# Side chains at the interface of a minibinder and HGB38_29670

The starting design is a helical minibinder of 91 residues. It rests its first two helices, and the loop between them, against a surface made mostly of loops on its target, the UPF0225 protein HGB38_29670 from Actinomycetes. All structures and binding effects here are model predictions, so experiments might show something different.

Target sequence: MERIRTSGSERDHGRRCSDRKGRGVSGARRCPCGRGEAFDDCCGPVLRGERPAATAEALMRSRYTAFAVGDVAYLLRSWHPRTRPADLTLDPAQRWLFLDVTRTDRGGLFDDTGTVEFVAHYRDEDGRGTLHETSRFARSDGAWVYLDGTHAD

Starting design: QPSAYGERLRRRYVRRAARAFARFLRAFYLSSSRREKERLIEDFARNFAEVLEKLERLVRRGPPEDREALREGARALRELEKIARELAREI

Here is the predicted structure of the unmutated complex.
């Protein structure tokens, strides 16, 4: 239940079936976040802690990728301490198909807060669906973290 | 004589810009991706121009007693922008 309110999760199954040319996530494969770059050149280093997300949008895309590959530890680590759930269980039947970031407000290098509005497309045992969220982000100890979101769907 | 208020504004703008520049440098040098470096430069430049425009507007339209402090702030910001543009030419 709580997974649905946190943008859901995605395994790599949907990319194989989507004809988005994805096969599953490896370093040389296209990053799930939809910027058209290889995973190791996009969200991979962020998930592995090798570099921070520089903007709120970069953090949001890294969290979408984490949902897509099932990286629960990263999701919890990138969550603001005050809003972080005690536990997070991802739905193994839910596949994230693609992400469309539609708007950003603040969230840049000069900002300490920001928002990202997006539509994430998924498939589960009931068919296709979308998650339309405006996510809020803030810096905590200098790093971008997820606060919460409001849903339109 | 520089106003206390003008000096506080100058310090606030310069500190904000310096912090953003430090964030930019860290992200830029940690990235191995040319595309990500290009996005970082674009994001920095866009946000920087907005902040500098706001500061320059305060120089032109704000109280005369604040003007010299704010000009000093604008000069500092322009030096940071110059450095960022030099980095952009290297990729």
């Amino acid at each position: 239940m709580e997974r649905i309110r946190t943008s859901g999760s995605e395994r790599d199954h949907g990319r194989r079936c989507s004809d988005r040319k994805g096969r599953g996530v490896s370093g040389a494969r296209r990053c799930p976040c939809g910027r058209g770059e290889a995973f190791d050149d996009c969200c991979g280093p962020v998930l592995r802690g090798e570099r921070p997300a520089a903007t709120a949008e970069a953090l949001m895309r890294s969290r979408y990728t984490a949902f897509a590959v099932g990286d629960v530890a990263y999701l919890l680590r990138s969550w603001h301490p005050r809003t972080r759930p005690a536990d997070l269980t991802l739905d193994p039947a839910q596949r994230w198909l693609f992400l469309d970031v539609t708007r950003t407000d603040r969230g840049g290098l000069f900002d300490d807060t920001g928002t990202v509005e997006f539509v994430a497309h998924y498939r589960d045992e009931d068919g296709r669906g979308t998650l339309h969220e405006t996510s809020r982000f803030a810096r905590s100890d200098g790093a971008w973290v997820y606060l919460d979101g409001t849903h339109a769907d | 004589q520089p106003s206390a208020y003008g000096e506080r504004l100058r310090r606030r703008y310069v500190r904000r810009a310096a912090r953003a520049f430090a964030r930019f440098l860290r992200a830029f040098y940690l990235s191995s991706s040319r595309r990500e470096k290009e996005r970082l430069i674009e994001d920095f430049a866009r946000n920087f121009a907005e902040v500098l425009e706001k500061l320059e507007r305060l120089v032109r339209r704000g109280p005369p007693e604040d003007r010299e402090a704010l000009r000093e702030g604008a000069r500092a910001l322009r030096e940071l922008e110059k450095i960022a543009r030099e980095l952009a030419r290297e990729i």

At one end of the site, binder residues A20, F24, F44, F48 and V51 gather around hydrophobic target L109 and F110, while binder R16 and R23 form salt bridges with target D111 and D112, respectively. The other end is polar: binder S33 and R39 meet target E37, and binder E36 pairs with target R51.

Each mutant is made from, and compared with, the parent sequence, meaning the best design so far. Residues belong to the binder unless marked as the target's.

1. True or false: the R35S and L40F mutant is predicted to bind about as well as the parent sequence? False, it comes out far worse. In helix 2, S35 hydrogen bonds to target E37, where arginine only packed. F40 leans on target A54 more than leucine did, but gives up a faint contact with target L109. These small shifts do not explain so large a drop, and neither mutation is kept.

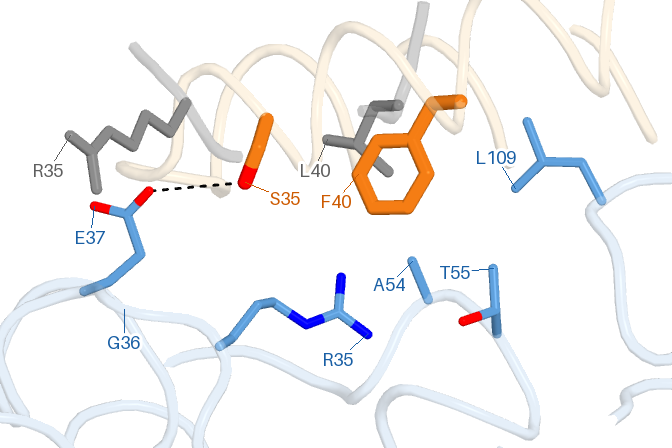
R35S and L40F near target E37, A54 and L109, with old side chains in gray, new ones in orange and target residues in blue. In every panel, a dashed line is a polar contact in that particular model; the discussion ignores those that don't recur across predictions.

2. Are A20L and E36R a gain, a loss or neutral for predicted binding? A large loss. The mutant has no reliable placement on the target. In the parent sequence, A20 of helix 1 fits against target L109 and F110, and E36 of helix 2 pairs with target R51. Leucine may crowd the first spot and arginine may be repelled at the second, but their effects cannot be separated.

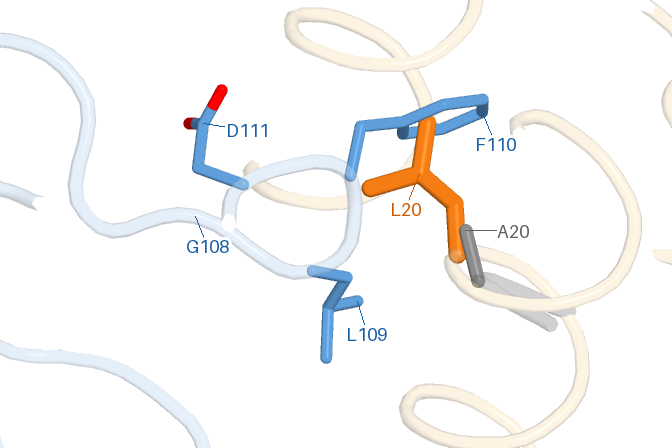
A20L, laid onto the parent sequence's pose, beside target L109 and F110.

3. Is the combination of E36D, R39K and V51S favorable for modelled binding? No, it is strongly unfavorable. All lie in helix 2. D36 keeps the salt bridge to target R51 but sits near the like charge of target E37. K39 loses arginine's bridge to that glutamate, and S51 only grazes target F110, where valine packed. Preserving a charge need not preserve its contacts, though any of these changes could be responsible.

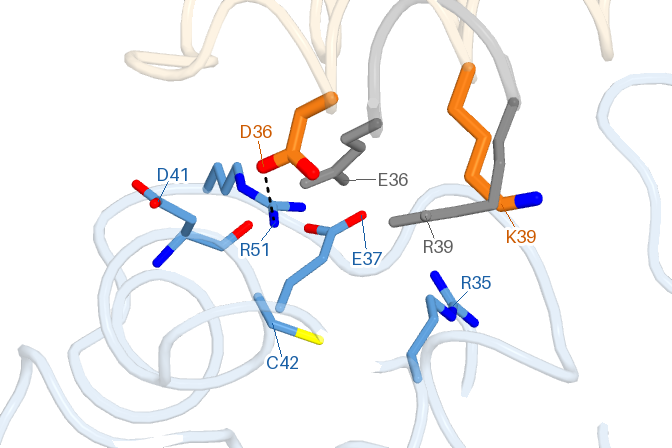
E36D and R39K with target R35, E37 and R51.

4. If R16A and L40P are made, does predicted binding suffer? Yes, badly, and no dependable pose emerges. Alanine removes a helix 1 side chain that lies against target F110, hydrogen bonds to its backbone and pairs with target D111. L40 has little contact to lose, but proline there may disrupt helix 2.

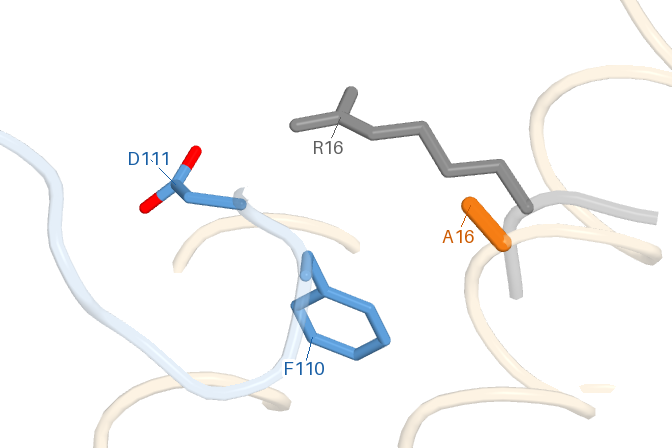
R16A beside target F110 and D111.

5. Up, down or flat: where do A20V and R23Y send computed binding? Far down, with the binder's position left uncertain. In helix 1, branched valine may be too bulky where alanine meets target L109 and F110. R23 hydrogen bonds to the backbone of target L109 and forms a salt bridge with target D112, a pairing that uncharged tyrosine cannot reproduce.

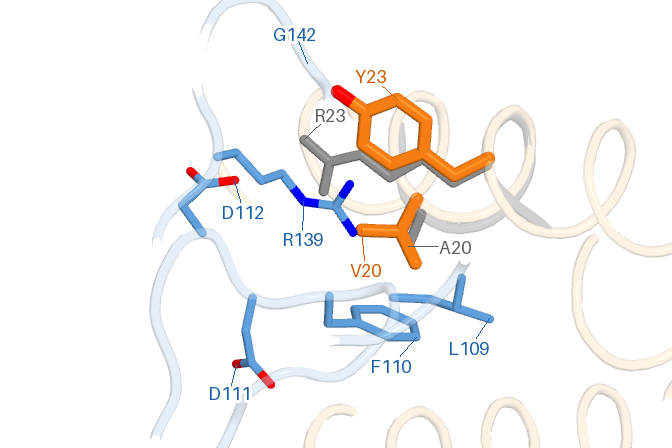
A20V and R23Y, laid onto the parent sequence's pose, with target L109, F110, D112 and R139.

6. True or false: R35A with N47R leaves predicted binding about the same? False, it improves, and this mutant becomes the parent sequence. In helix 2, R47 packs against target F110 as asparagine did and adds a salt bridge to target D111, while A35 largely lets go of target E37. Elsewhere, the L30 backbone gains a hydrogen bond to target R51, and A20 loses its packing with target L109. The new bridge may help, though neither mutation is tested alone.

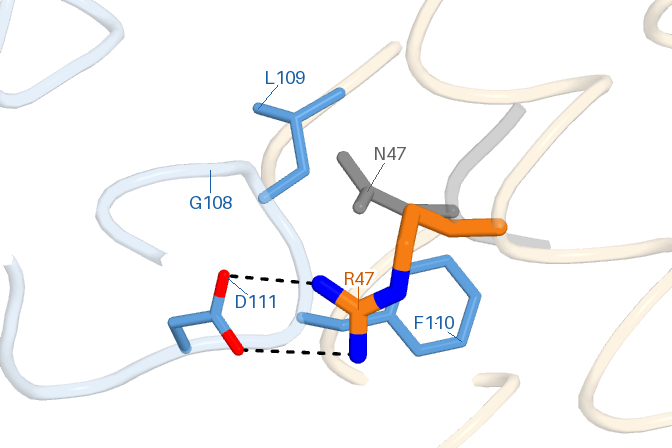
N47R beside target L109, F110 and D111.

7. Do A17S and R39Q count as a gain, a loss or neutral for modelled binding? A large loss. Position 17 in helix 1 only brushes target F110 with either side chain. Q39 makes no lasting contact, whereas arginine lay against target R35 and paired with target E37. A20 regains target L109, but R16 slips off target F110 and the L30 backbone loses its hydrogen bond. Weaker contact at the polar end may contribute.

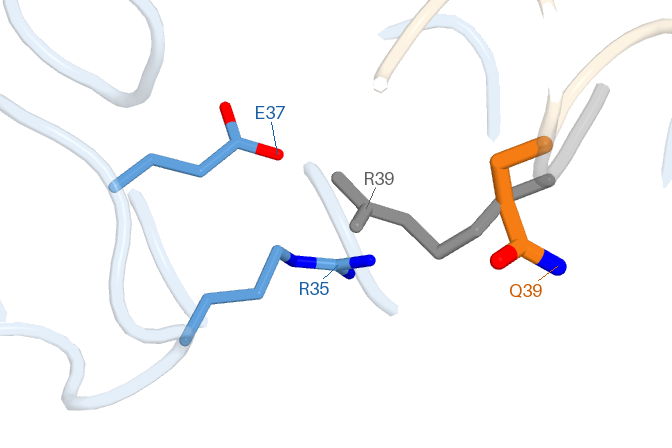
R39Q with target R35 and E37.

8. Is S33K with R47V a favorable change for predicted binding? No, it is very unfavorable, and the complex has no trustworthy arrangement. The loop gives up a serine that hydrogen bonds to target E37 in the starting design, and valine cannot keep R47's salt bridge to target D111. Lysine's charge suits the acidic neighborhood, but its length may not suit the loop.

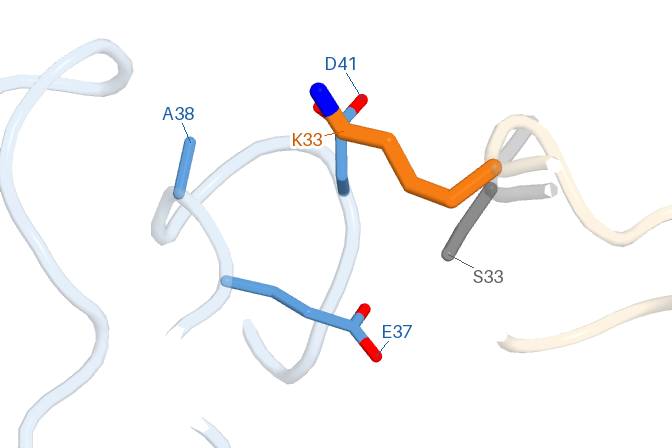
S33K, laid onto the parent sequence's pose, near target E37 and D41.

9. If R47Q is made, does computed binding suffer? No, it holds about steady, and the parent sequence retains R47. Glutamine trades the salt bridge for hydrogen bonds to target D111 and the backbone of target L109 and F110, while packing against target G108 and F110. A positive charge seems dispensable here if a long polar side chain supplies other contacts.

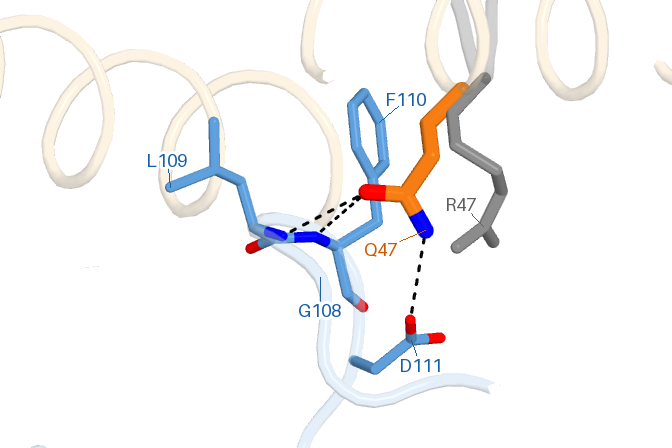
R47Q with target G108, L109, F110 and D111.

10. Does predicted binding go up, go down or stay flat with R16G, S31Q and A35L? Down. Q31 in the loop gains a hydrogen bond to target R51 and L35 settles against target E37, but G16 loses most of arginine's contact with target F110. E36 switches its salt bridge from target R51 to target R35, while the R39 bridge and L30 backbone hydrogen bond disappear. The losses may outweigh the gains, and glycine may also loosen helix 1.

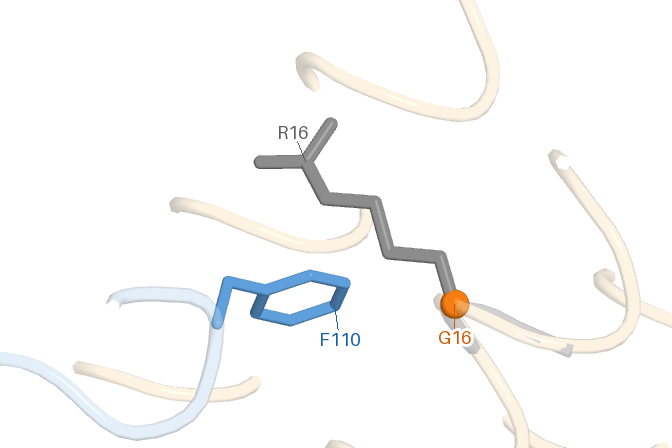
R16G beside target F110.

11. Is F48S a gain, a loss or neutral for modelled binding? A gain, and it is carried forward. Phenylalanine in helix 2 packed against target F110, which serine scarcely reaches. However, D43 now hydrogen bonds to the backbone of target L109, and S31 to target R51. Removing the bulky ring may let the binder seat itself better, even at the price of a hydrophobic contact.

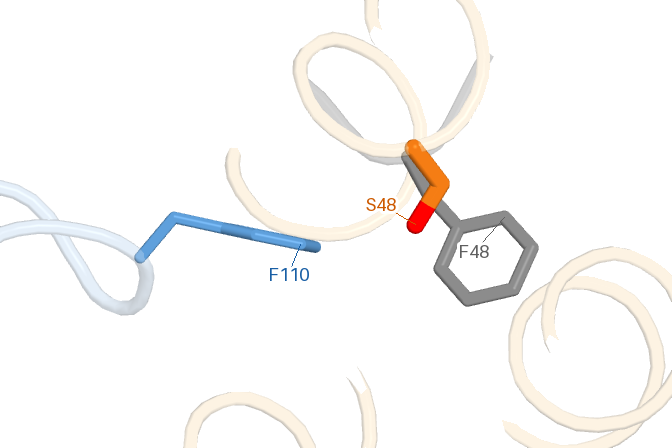
F48S beside target F110.

12. Are R15G, F24L and L30E together favorable for predicted binding? Yes, and all of these helix 1 mutations join the parent sequence. Position 15 makes no persistent contact either way, L24 still packs against target L109, and E30 still lies against target R51, without leucine's backbone hydrogen bond. A17 gains packing with target F110, while S31 loses its hydrogen bond, R39 its salt bridge and F44 its contact with target L109. Glutamate may suit the nearby positive charge, but the contacts do not clearly explain the improvement.

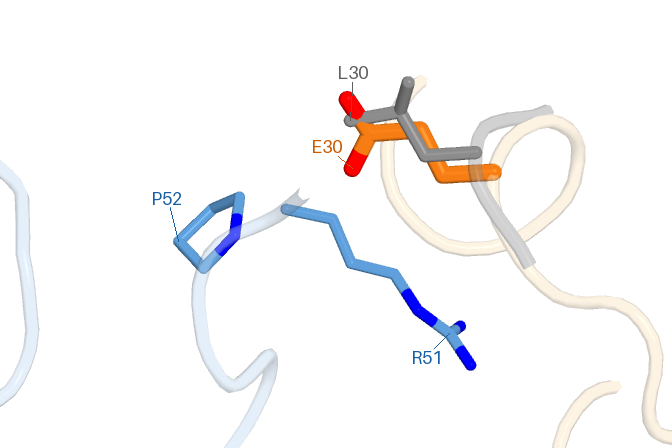
L30E with target R51 and P52.

13. If R23Y and F44L are made, does computed binding suffer? Yes, severely, and no convincing bound structure appears. Leucine replaces a helix 2 ring that rests on target F110. Tyrosine replaces the arginine that links to target D112 and the backbone of target L109. Both mutants containing R23Y fare poorly, which casts suspicion on it, although each carries another mutation.

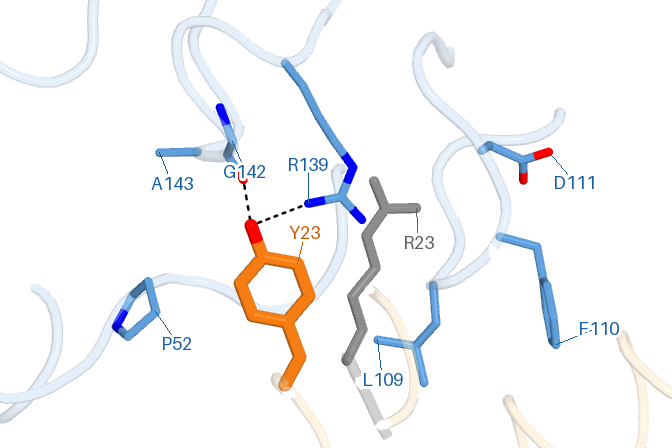
R23Y with target L109, F110, D111 and R139.

14. Up, down or flat: what does S32R do to predicted binding? Flat, so S32 stays. Serine in the loop hydrogen bonds to target D41, whereas arginine packs against that residue and hydrogen bonds to the backbone of target D40. No salt bridge forms, and the exchange appears roughly even.

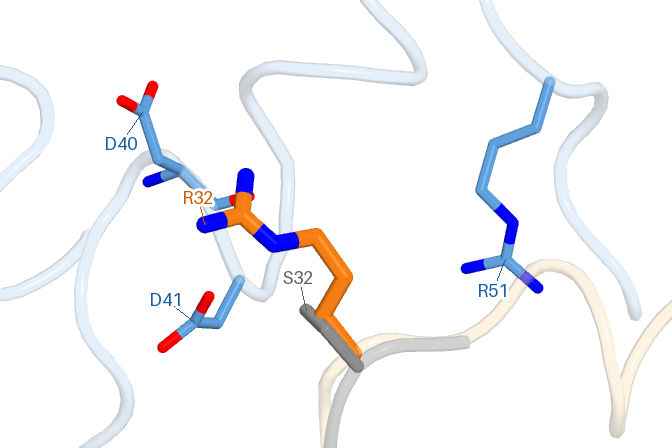
S32R near target D40, D41 and R51.

15. True or false: the Y29R, V51K and A69R mutant is expected to bind about as well as the parent sequence? False, it does far worse and cannot be placed reliably. Y29 in helix 1 and A69 in helix 3 have no sustained target contact, though changing them could affect the fold. V51 packs against target F110, where a charged lysine is probably a poor fit.

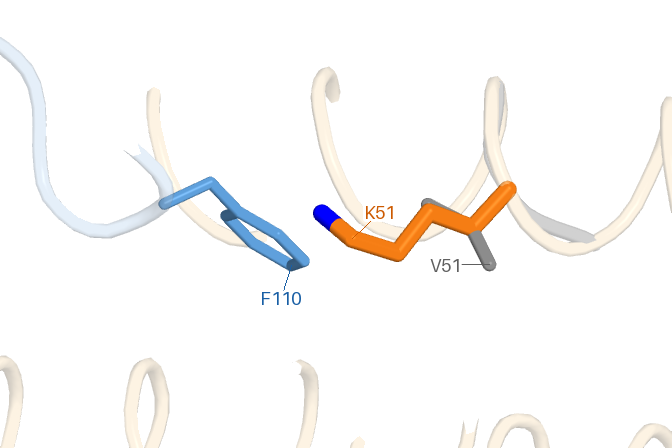
V51K, laid onto the parent sequence's pose, beside target F110.

16. Is R16M a gain, a loss or neutral for predicted binding? Neutral, and R16 remains. Methionine keeps the packing against target F110 but gives up the hydrogen bond to its backbone and the salt bridge to target D111. This suggests that a long side chain covering the ring matters more here than charge.

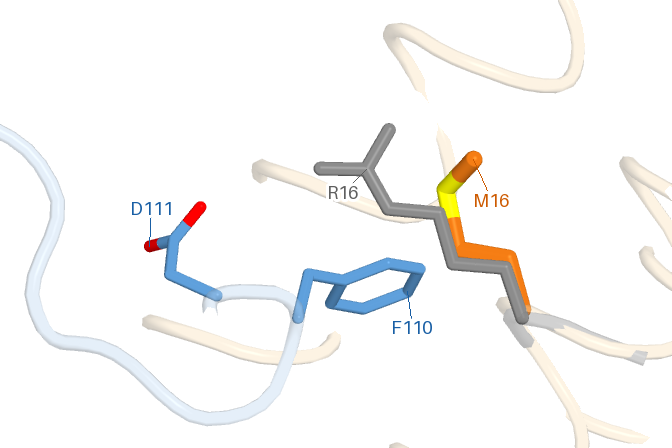
R16M with target F110 and D111.

17. Is the combination of A20K, E30W and R47N favorable for modelled binding? No, it is strongly unfavorable, with the pose unresolved. Lysine brings length and charge to alanine's spot against target L109 and F110. Tryptophan replaces the acid beside target R51, and asparagine removes the salt bridge to target D111. Any of them could contribute.

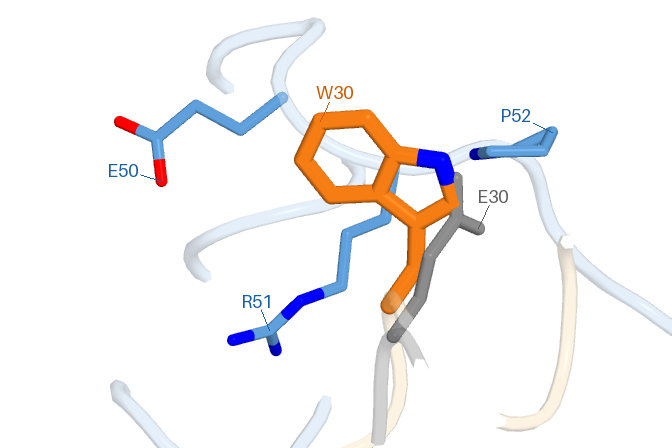
E30W near target E50, R51 and P52.

18. If S33P is made, does predicted binding suffer? Yes, greatly, and no well-defined complex results. Proline lacks the hydroxyl and backbone NH that let serine donate hydrogen bonds, so it cannot keep the bond to target E37. Its rigid ring may also distort the loop between the binding helices.

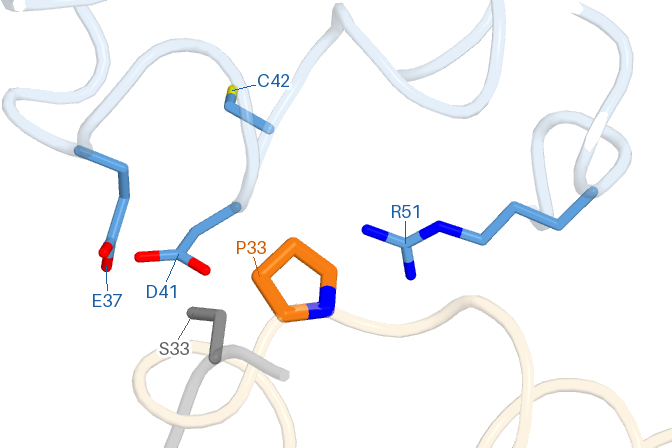
S33P, laid onto the parent sequence's pose, near target E37, D41 and R51.

The best design overall is mutant 12, which carries R15G, F24L, L30E, R35A, N47R and F48S. It is predicted to bind far better than the starting design, and its interface is modelled with confidence.

Final design: QPSAYGERLRRRYVGRAARAFARLLRAFYESSSRAEKERLIEDFARRSAEVLEKLERLVRRGPPEDREALREGARALRELEKIARELAREI

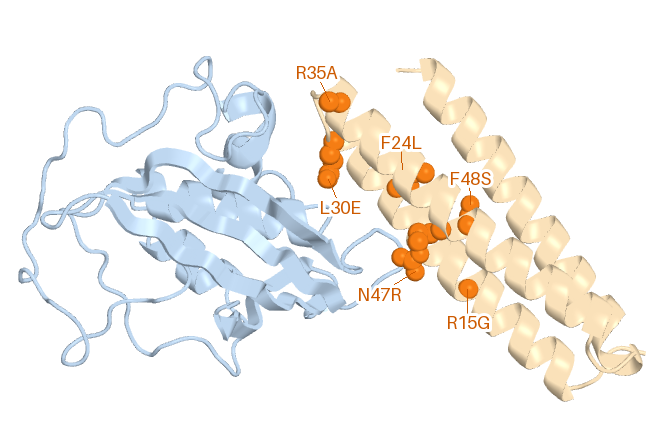
The whole final complex, with the target in pale blue, the binder in pale orange and side chains that differ from the start as orange spheres.

The predictions favor a binder that surrounds target L109 and F110 without crowding them. A17, A20, L24, L40, F44 and V51 supply the nonpolar surface, and serine does better than phenylalanine at 48. Long side chains suit the rim: arginine or methionine at 16, arginine or glutamine at 47, and arginine at 23, facing target D112. R23 and D43 also hydrogen bond to the backbone of target L109.

At the polar end, the favored arrangement puts E30 and E36 by target R51, S33 by target E37 and R39 against target R35, with either serine or arginine at 32. The clearest thing to avoid is proline at 33. Larger residues at 20, tyrosine at 23, replacements for R39, proline at 40 and polar residues at 51 also look unfavorable, though those predictions all come from mutants with several changes.